# A minibinder against copper resistance protein C

The site on copper resistance protein C from Enterobacterales posed a problem of mixed chemistry. Its strands and loops set a few nonpolar side chains among acidic residues, histidines, a lysine and exposed backbone. A binder had to cover the nonpolar groups while leaving the polar ones either a partner or access to water.

Target sequence: MNSNMSKRFIATALLMAGLAINQQAQAHAHLESASPANQSMVETSPKQLILSFSEGVEPAFSGVELKDGGSKTIATGEATVDPADKKKMIIPLSTPLAQGKYEVDWHAVAEDGHKTKGSYEFNVK

Starting design, a helical minibinder of 63 residues: DSDEYEKVLEKLVEEYRRVKFKSKTLRKLVERLIKMMEIQRDEDDLEYFEEIFKKLLEKDEKQ

Co-folded model of the target and the binder:
């Protein structure tokens, strides 16, 4: 009776530990939030884009392509990460954005080397 | 194709060994890129990592 309960607990614990180990596999960086936020309207041109990911990213291998409403690429500064939070990628904007719609096409390389990509948009009043 | 990946990786390693880097920081970034490619071996990312490799070398040349 007690040995059967102990065997069930041991087997369950080993299964759960095995599942926990196996769930390390796909640590892909997903975009969780941004500033300006997806589909938002901002009153004035932002001085930077901030992309907050589910995982730390390598800024030297990550980045964005910023496009205006005519799909023209707009130059940005180099990607960096917040020194206090490697999940926050920071893209400086050296030139004020005119009124209009903007698309942010991003790509991120997590610290383990996996690459992800996506896009979002925002508007400047 | 893993054979194409290995051939490209070998080419980048050989180029890394030939380049006389001006920046220690840029040299270490290229080393890290190669190590990530050796571990990941994701053929979908091959062209992207080749492009990063070339951009890092160009940045070092402009030092």
């Amino acid at each position: 009776m007690n040995s059967n309960m102990s065997k069930r607990f041991i087997a369950t614990a080993l299964l759960m530990a095995g599942l926990a180990i196996n769930q390390q596999a796909q640590a892909h960086a997903h975009l969780e939030s941004a500033s300006p936020a997806n589909q938002s309207m901002v009153e004035t041109s932002p001085k930077q884009l901030i992309l907050s990911f589910s995982e730390g990213v390598e800024p030297a291998f990550s980045g964005v392509e910023l496009k205006d409403g005519g799909s023209k690429t707009i130059a940005t500064g180099e990607a960096t990460v917040d020194p206090a939070d490697k999940k926050k990628m920071i893209i400086p904007l050296s030139t004020p954005l005119a009124q209009g719609k903007y698309e942010v096409d991003w790509h991120a390389v997590a610290e383990d080397g996996h690459k992800t990509k996506g896009s979002y948009e925002f508007n400047v009043k | 194709d893993s054979d194409e990946y290995e051939k490209v990786l070998e080419k980048l390693v050989e180029e890394y060994r030939r380049v006389k880097f001006k920046s220690k920081t840029l040299r270490k970034l290229v080393e890290r890129l190669i190590k990530m490619m050796e571990i990941q071996r994701d053929e979908d990312d091959l062209e992207y990592f080749e492009e990063i490799f070339k951009k890092l070398l160009e940045k070092d040349e402009k030092q």

Every structure described here, and every gain or loss in binding, was computed rather than measured. The binder met the target with its second and third helices. A script made each variant by mutating the parent, meaning the best binder design up to that point.

1. Arginine 32 to aspartate, leucine 33 to phenylalanine and glutamine 40 to phenylalanine were made together in helix 2. Arg32 had formed a salt bridge with target Glu58, Leu33 had touched target Phe61, and Gln40 had hydrogen-bonded to the target's Asp112 backbone and His114. The predicted effect on binding was detrimental, and the parent was kept. No reliable complex emerged. An acid facing target Glu58 and the lost hydrogen bonds were both plausible causes.

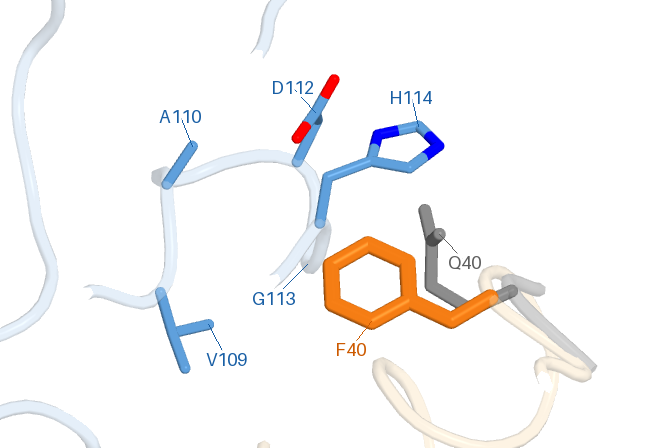
Glutamine 40 to phenylalanine is overlaid on the parent's pose, with the old side chain gray, the new one orange and target residues, including Asp112 and His114, blue. In every panel, a dashed line is a polar contact in that particular model; the text follows the consensus of the predictions, so the two can differ.

2. Methionine 36 to arginine, in helix 2, came with aspartate 45 to asparagine and phenylalanine 49 to glycine, in helix 3. Met36 had lain against target Phe61 and Gly113, Asp45 had touched target Lys115, and Phe49 had grazed target Val109 and Gly113. The set was evaluated for its effect on binding, and the computed call was unfavorable. The binder could not be placed with confidence, perhaps because two nonpolar side chains were gone.

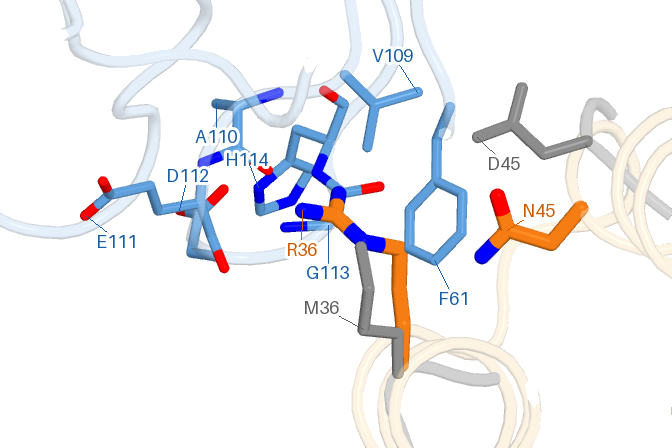
Methionine 36 to arginine and aspartate 45 to asparagine are overlaid on the parent's pose near target Phe61, Val109 and Gly113.

3. Leucines 29 and 33, which touched target Ala60 and Phe61 respectively, went to methionine, and tyrosine 48 went to proline. From helix 3, Tyr48 had contacted the target's His107 and Lys115 and hydrogen-bonded to its His107 and Phe61 backbone. In the modelled complex, this was an affinity-reducing change. The pose was uncertain. Proline may have disturbed the helix, though its effect was not isolated.

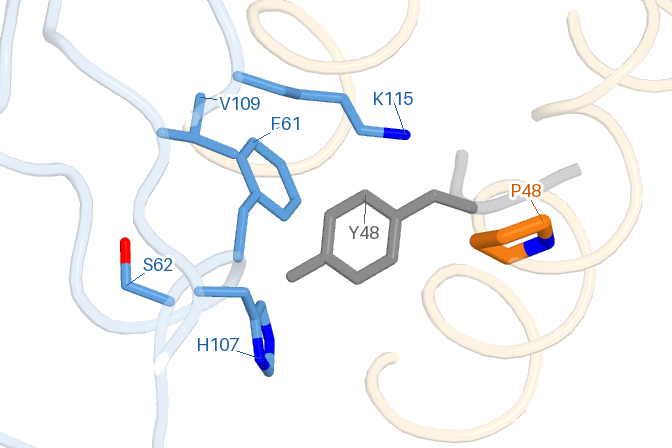
Tyrosine 48 to proline is shown with target Phe61, His107 and Lys115.

4. Leucine 29 to lysine altered the helix 2 contact with target Ala60. This variant was predicted to be a weaker binder than the parent. It had no dependable pose, and a charged side chain probably suited the small nonpolar contact poorly.

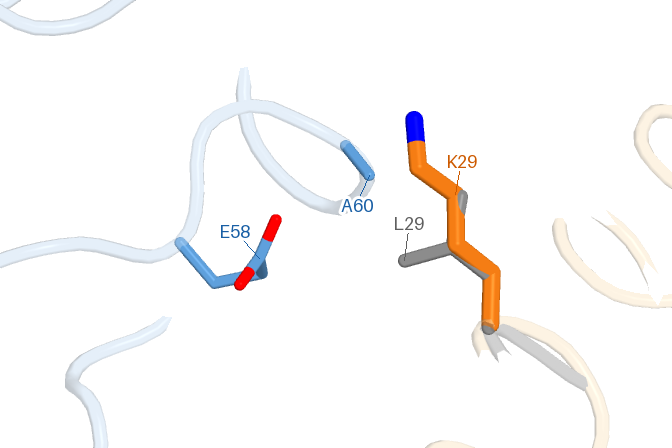
Leucine 29 to lysine is overlaid on the parent's pose beside target Glu58 and Ala60.

5. Methionine 36 to tyrosine was paired with phenylalanine 49 to tryptophan. Met36 had rested on target Phe61 and Gly113, while Phe49 had scarcely reached target Val109 and Gly113. The predicted effect on binding was strongly favorable, and this variant became the parent. Tyr36 spread over target Glu58, Phe61, Val109 and Glu111 through Gly113, hydrogen-bonding to the Glu111 backbone. Trp49 met target Phe61 and Val109. Elsewhere, binder Leu29 reached target Phe61 and binder Asp45 gained a salt bridge to target Lys115, while binder Arg32 lost its packing against target Glu58. The larger rings likely filled the interface better, but neither could be credited alone.

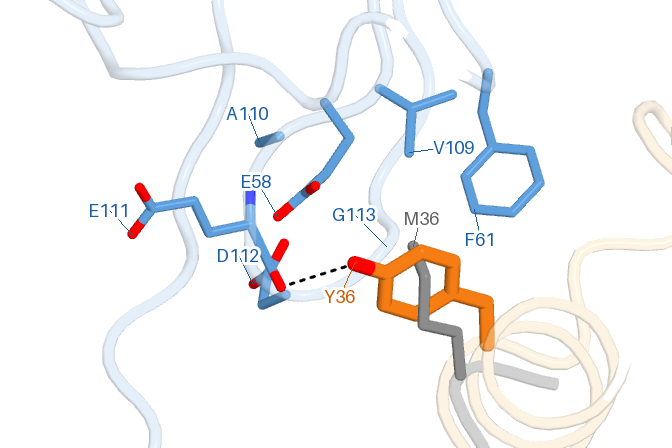
Methionine 36 to tyrosine is shown with target Phe61, Val109 and Glu111.

6. Leucine 33 to glycine, glutamine 40 to tyrosine and aspartate 45 to glycine replaced residues that touched, respectively, the target's Phe61, its Asp112 to His114 stretch and its Lys115. Evaluated for binding, the variant drew a strongly unfavorable prediction. No trustworthy pose was found. The two glycines removed contacting side chains and may also have loosened both helices.

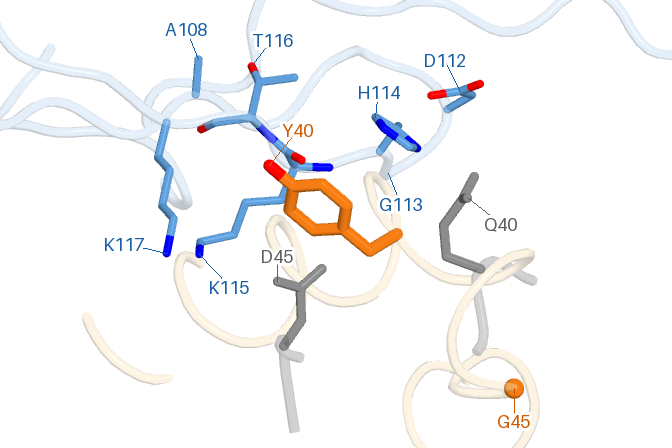
Glutamine 40 to tyrosine and aspartate 45 to glycine are overlaid on the parent's pose near target Asp112, His114 and Lys115.

7. Isoleucine 52 to glutamine changed a helix 3 residue lying against target Phe61. For the binder in complex with the target, this was computed to be an affinity-enhancing change, and it was carried forward. Gln52 still touched target Phe61, which gained a contact with binder Leu56 and lost one with binder Arg32. These shifts did not clearly explain the gain.

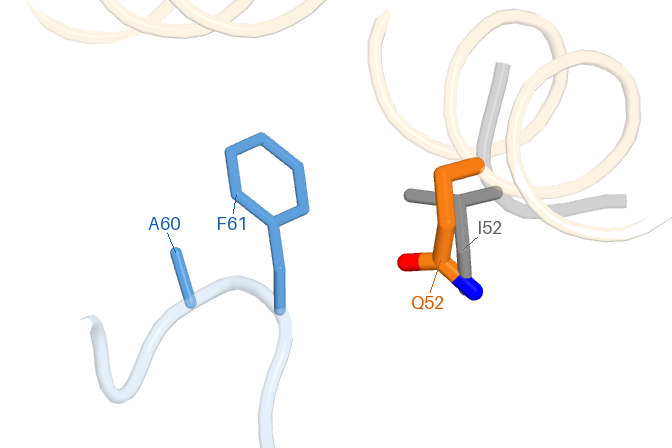
Isoleucine 52 to glutamine is shown with target Ala60 and Phe61.

8. Tyrosine 36 to phenylalanine, glutamine 40 to alanine and aspartate 44 to glycine were combined. Tyr36 had covered target Phe61, Val109 and Glu111 through Gly113, and Gln40 had hydrogen-bonded to target Asp112 and His114. Asp44, in helix 3, had no consistent contact. The variant was predicted to bind far more weakly than the parent. Phe36 kept the ring contacts and added target Glu58, but Ala40 only brushed target Gly113 and His114. Binder Leu29 left target Phe61, and binder Tyr48 lost its hydrogen bond to target His107. Removing the glutamine amide plausibly contributed.

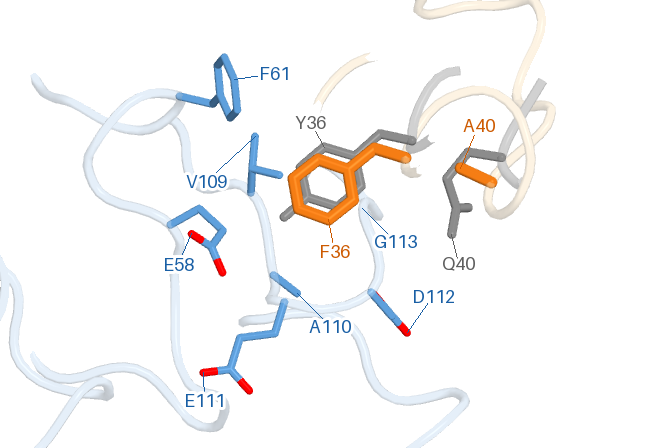
Tyrosine 36 to phenylalanine and glutamine 40 to alanine are shown with target Phe61, Glu111 and Asp112.

9. Tyrosine 36 to phenylalanine was next paired with glutamine 40 to leucine, at the same contacts around target Phe61, Asp112 and His114. The computed effect on binding was severely detrimental. The pose shifted, neither new residue held a lasting contact, and binder Asp45 lost its salt bridge to target Lys115. The two polar groups may have helped to position helix 2.

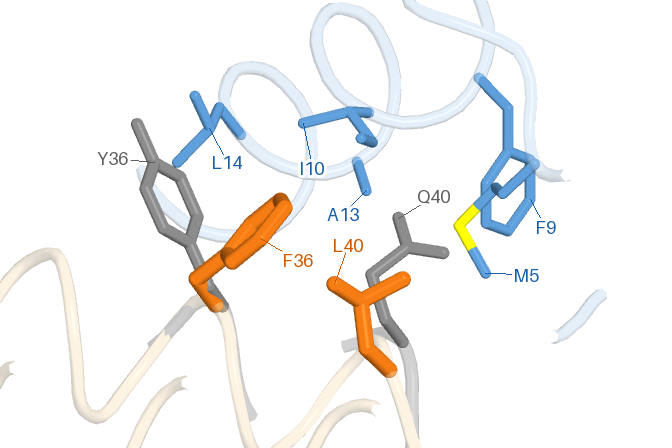
Tyrosine 36 to phenylalanine and glutamine 40 to leucine are shown near target Met5, Phe9 and Ile10, with the parent overlaid on the new pose.

10. Tryptophan 49 to isoleucine replaced the ring touching target Phe61 and Val109. The mutation was evaluated for binding, and the computed call was strongly unfavorable. The binder's placement became uncertain. A short, branched side chain probably could not span those two target residues as the indole had.

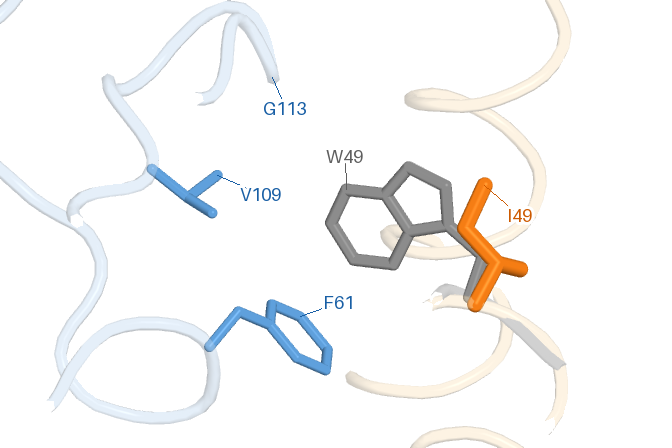
Tryptophan 49 to isoleucine is overlaid on the parent's pose by target Phe61, Val109 and Gly113.

11. Glutamine 40 to histidine changed the residue that lay along target Gly113 and His114 and hydrogen-bonded to the target's His114 and Asp112 backbone. In the modelled complex, this change reduced affinity sharply. His40 kept the packing and the bond to target His114, but not the bond to the backbone. That missing bond was the likeliest cause.

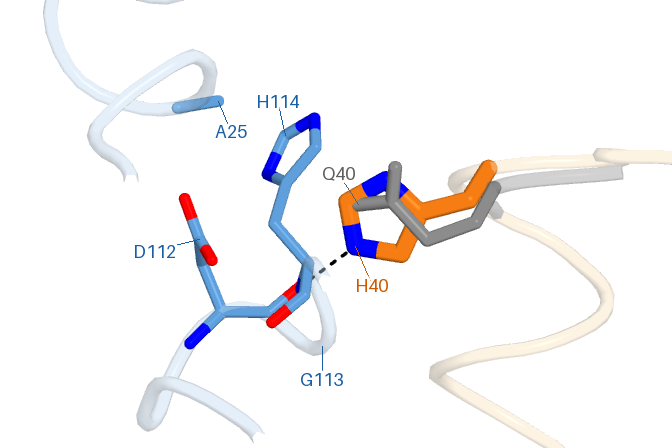
Glutamine 40 to histidine is shown with target Asp112, Gly113 and His114.

12. Arginine 32 to histidine, tyrosine 48 to glutamine and leucine 56 to tyrosine came together. Arg32 had paired with target Glu58, Tyr48 had engaged target Phe61, His107 and Lys115, and Leu56 had touched target Phe61 from helix 3. The variant was predicted to be a much weaker binder than the parent. It gave no reliable pose, so the loss could not be traced to any one contact.

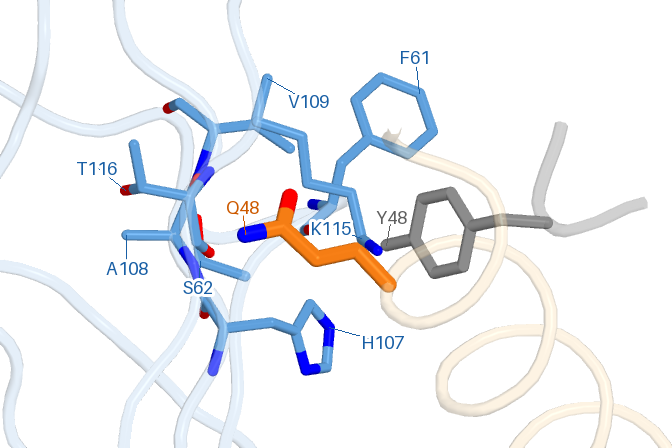
Tyrosine 48 to glutamine is overlaid on the parent's pose among target Phe61, His107 and Lys115.

13. Arginine 32 to tyrosine replaced the salt-bridge partner of target Glu58. The predicted effect on binding was detrimental. Tyr32 made no persistent contact, which suggested that a neutral ring offered nothing in exchange for the charge pair.

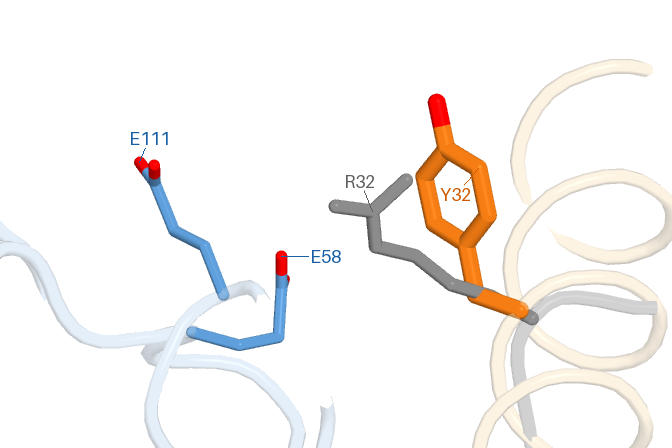
Arginine 32 to tyrosine is shown with target Glu58 and Glu111.

14. Aspartate 3 to glutamate in helix 1 and aspartate 42 to asparagine in a loop accompanied tyrosine 48 to phenylalanine. Only Tyr48 had held steady contacts, lying against the target's His107 and Lys115 and hydrogen-bonding to its His107 and Phe61 backbone. The set was evaluated for binding, and the computed call was favorable, making it the new parent. Phe48 gave up the hydrogen bonds but nestled among target Phe61, His107, Val109 and Lys115, while Glu3 and Asn42 of the binder stayed off the interface. Broader nonpolar packing may have outweighed the lost bonds, although Phe48 was not tested separately.

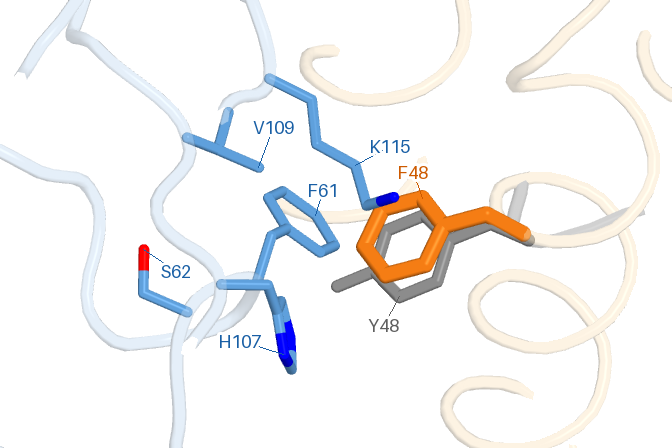
Tyrosine 48 to phenylalanine is shown with target Phe61, His107, Val109 and Lys115.

15. Tyrosine 36 to phenylalanine and glutamine 40 to lysine replaced the hydrogen-bond partners of the target backbone at Glu111 and Asp112. For the complex, this was predicted to be an affinity-reducing change. Phe36 kept its packing, Lys40 formed a salt bridge with target Asp112, and binder Arg32 bonded to the backbone of target Glu111. These gains apparently did not repay the two original bonds.

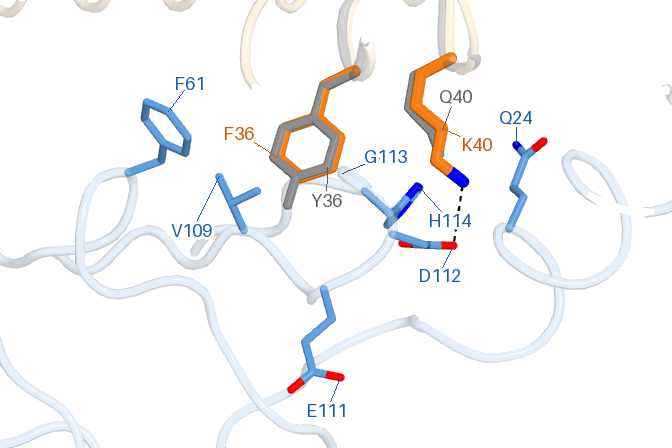
Tyrosine 36 to phenylalanine and glutamine 40 to lysine are shown near target Glu111 and Asp112, with the parent overlaid on the new pose.

16. Glutamine 52 to tyrosine changed a side chain beside target Phe61. This variant was computed to be a far weaker binder than the parent. Tyr52 touched target Ala60 and Phe61 and hydrogen-bonded to the Ala60 backbone. Target Phe61 gained binder Arg32 as a neighbor but lost binder Phe48 and Leu56, so the bulky ring may have displaced better packing.

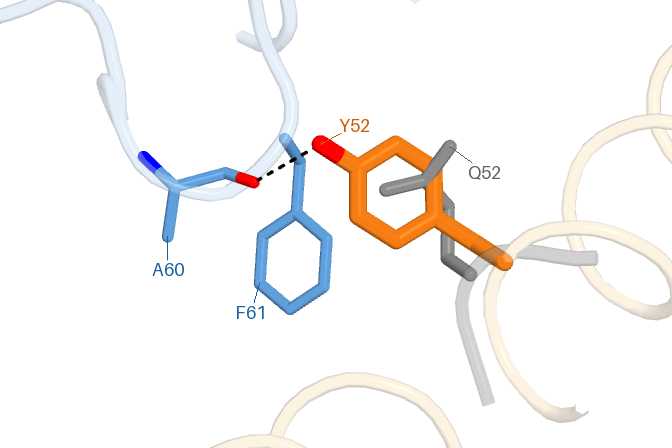
Glutamine 52 to tyrosine is shown with target Ala60 and Phe61.

17. Leucine 29 to tyrosine was combined with aspartate 45 to proline. Leu29 had touched target Ala60 and Phe61, and Asp45 had paired with target Lys115. The predicted effect on binding was strongly detrimental. Tyr29 retained only target Ala60, and Pro45 held no stable contact. Binder Gln40 lost its backbone bond to target Asp112, and binder Phe48 left target Phe61. Either the added bulk or a strained helix could have unseated these neighbors.

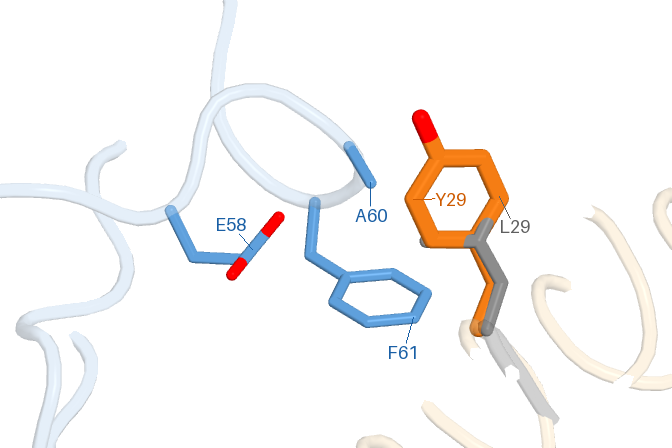
Leucine 29 to tyrosine is shown near target Glu58, Ala60 and Phe61, with the parent overlaid on the new pose.

18. Phenylalanine 48 to lysine replaced the ring among target Phe61, His107, Val109 and Lys115. On evaluation for binding, the computed call was strongly unfavorable. No convincing pose resulted. A positive charge probably fitted badly between nonpolar groups and the target's own lysine.

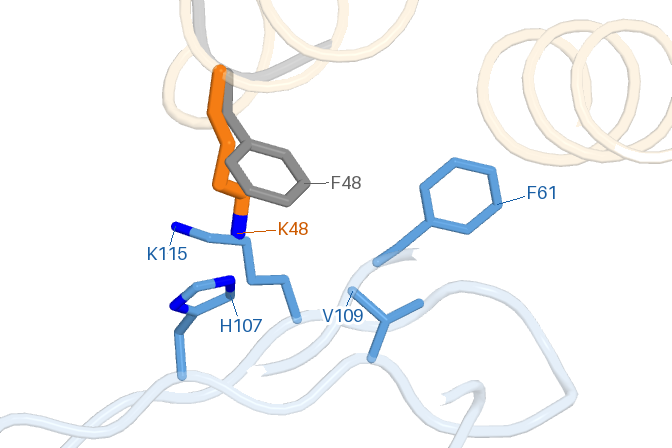
Phenylalanine 48 to lysine is overlaid on the parent's pose with target Phe61, His107, Val109 and Lys115.

19. Phenylalanine 48 to alanine put a methyl group where the ring had touched those same four target residues. In complex with the target, this change was predicted to reduce affinity greatly. The pose was again unresolved. Since alanine added no charge, losing the ring appeared to be costly in itself.

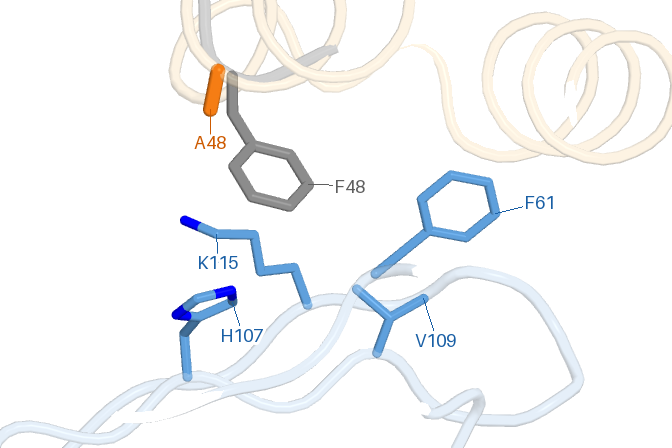
Phenylalanine 48 to alanine is overlaid on the parent's pose with target Phe61, His107, Val109 and Lys115.

The best design was variant 14, which had a confidently modelled interface and was predicted to bind far better than the start. It carried methionine 36 to tyrosine, phenylalanine 49 to tryptophan, isoleucine 52 to glutamine, aspartate 3 to glutamate, aspartate 42 to asparagine and tyrosine 48 to phenylalanine.

Final sequence: DSEEYEKVLEKLVEEYRRVKFKSKTLRKLVERLIKYMEIQRNEDDLEFWEEQFKKLLEKDEKQ

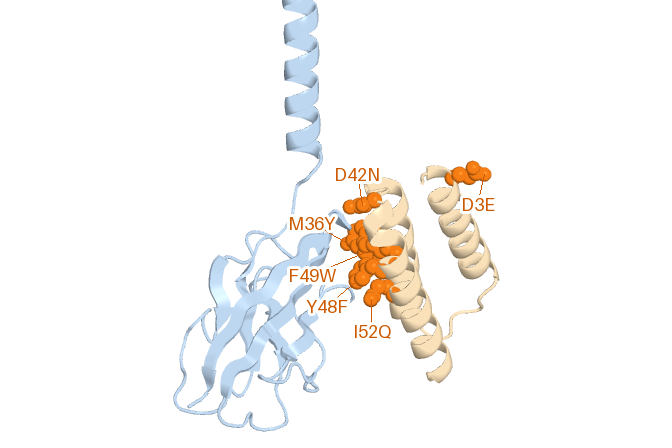
The final complex is shown with the target pale blue, the binder pale orange and the side chains that differ from the start as orange spheres.

The predictions favored a binder that covered target Phe61 and Val109 with aromatic rings: tyrosine at 36, phenylalanine at 48 and tryptophan at 49. Binder leucines 29, 33 and 56 completed the enclosure of Phe61, along with glutamine at 52, which was preferred to both isoleucine and tyrosine. Around this core, the favored design hydrogen-bonded to the target backbone through its Tyr36 and Gln40, and paired its Arg32, Asp45 and Lys59 with target Glu58, Lys115 and Glu78, respectively.

Single mutations argued against losing the ring at binder position 48 or 49, and against lysine at 29, histidine at 40 or tyrosine at 32 or 52. The predictions also disfavored every variant that replaced Gln40 or put glycine or proline into the contacting helices, although glycine and proline were only tried alongside other mutations.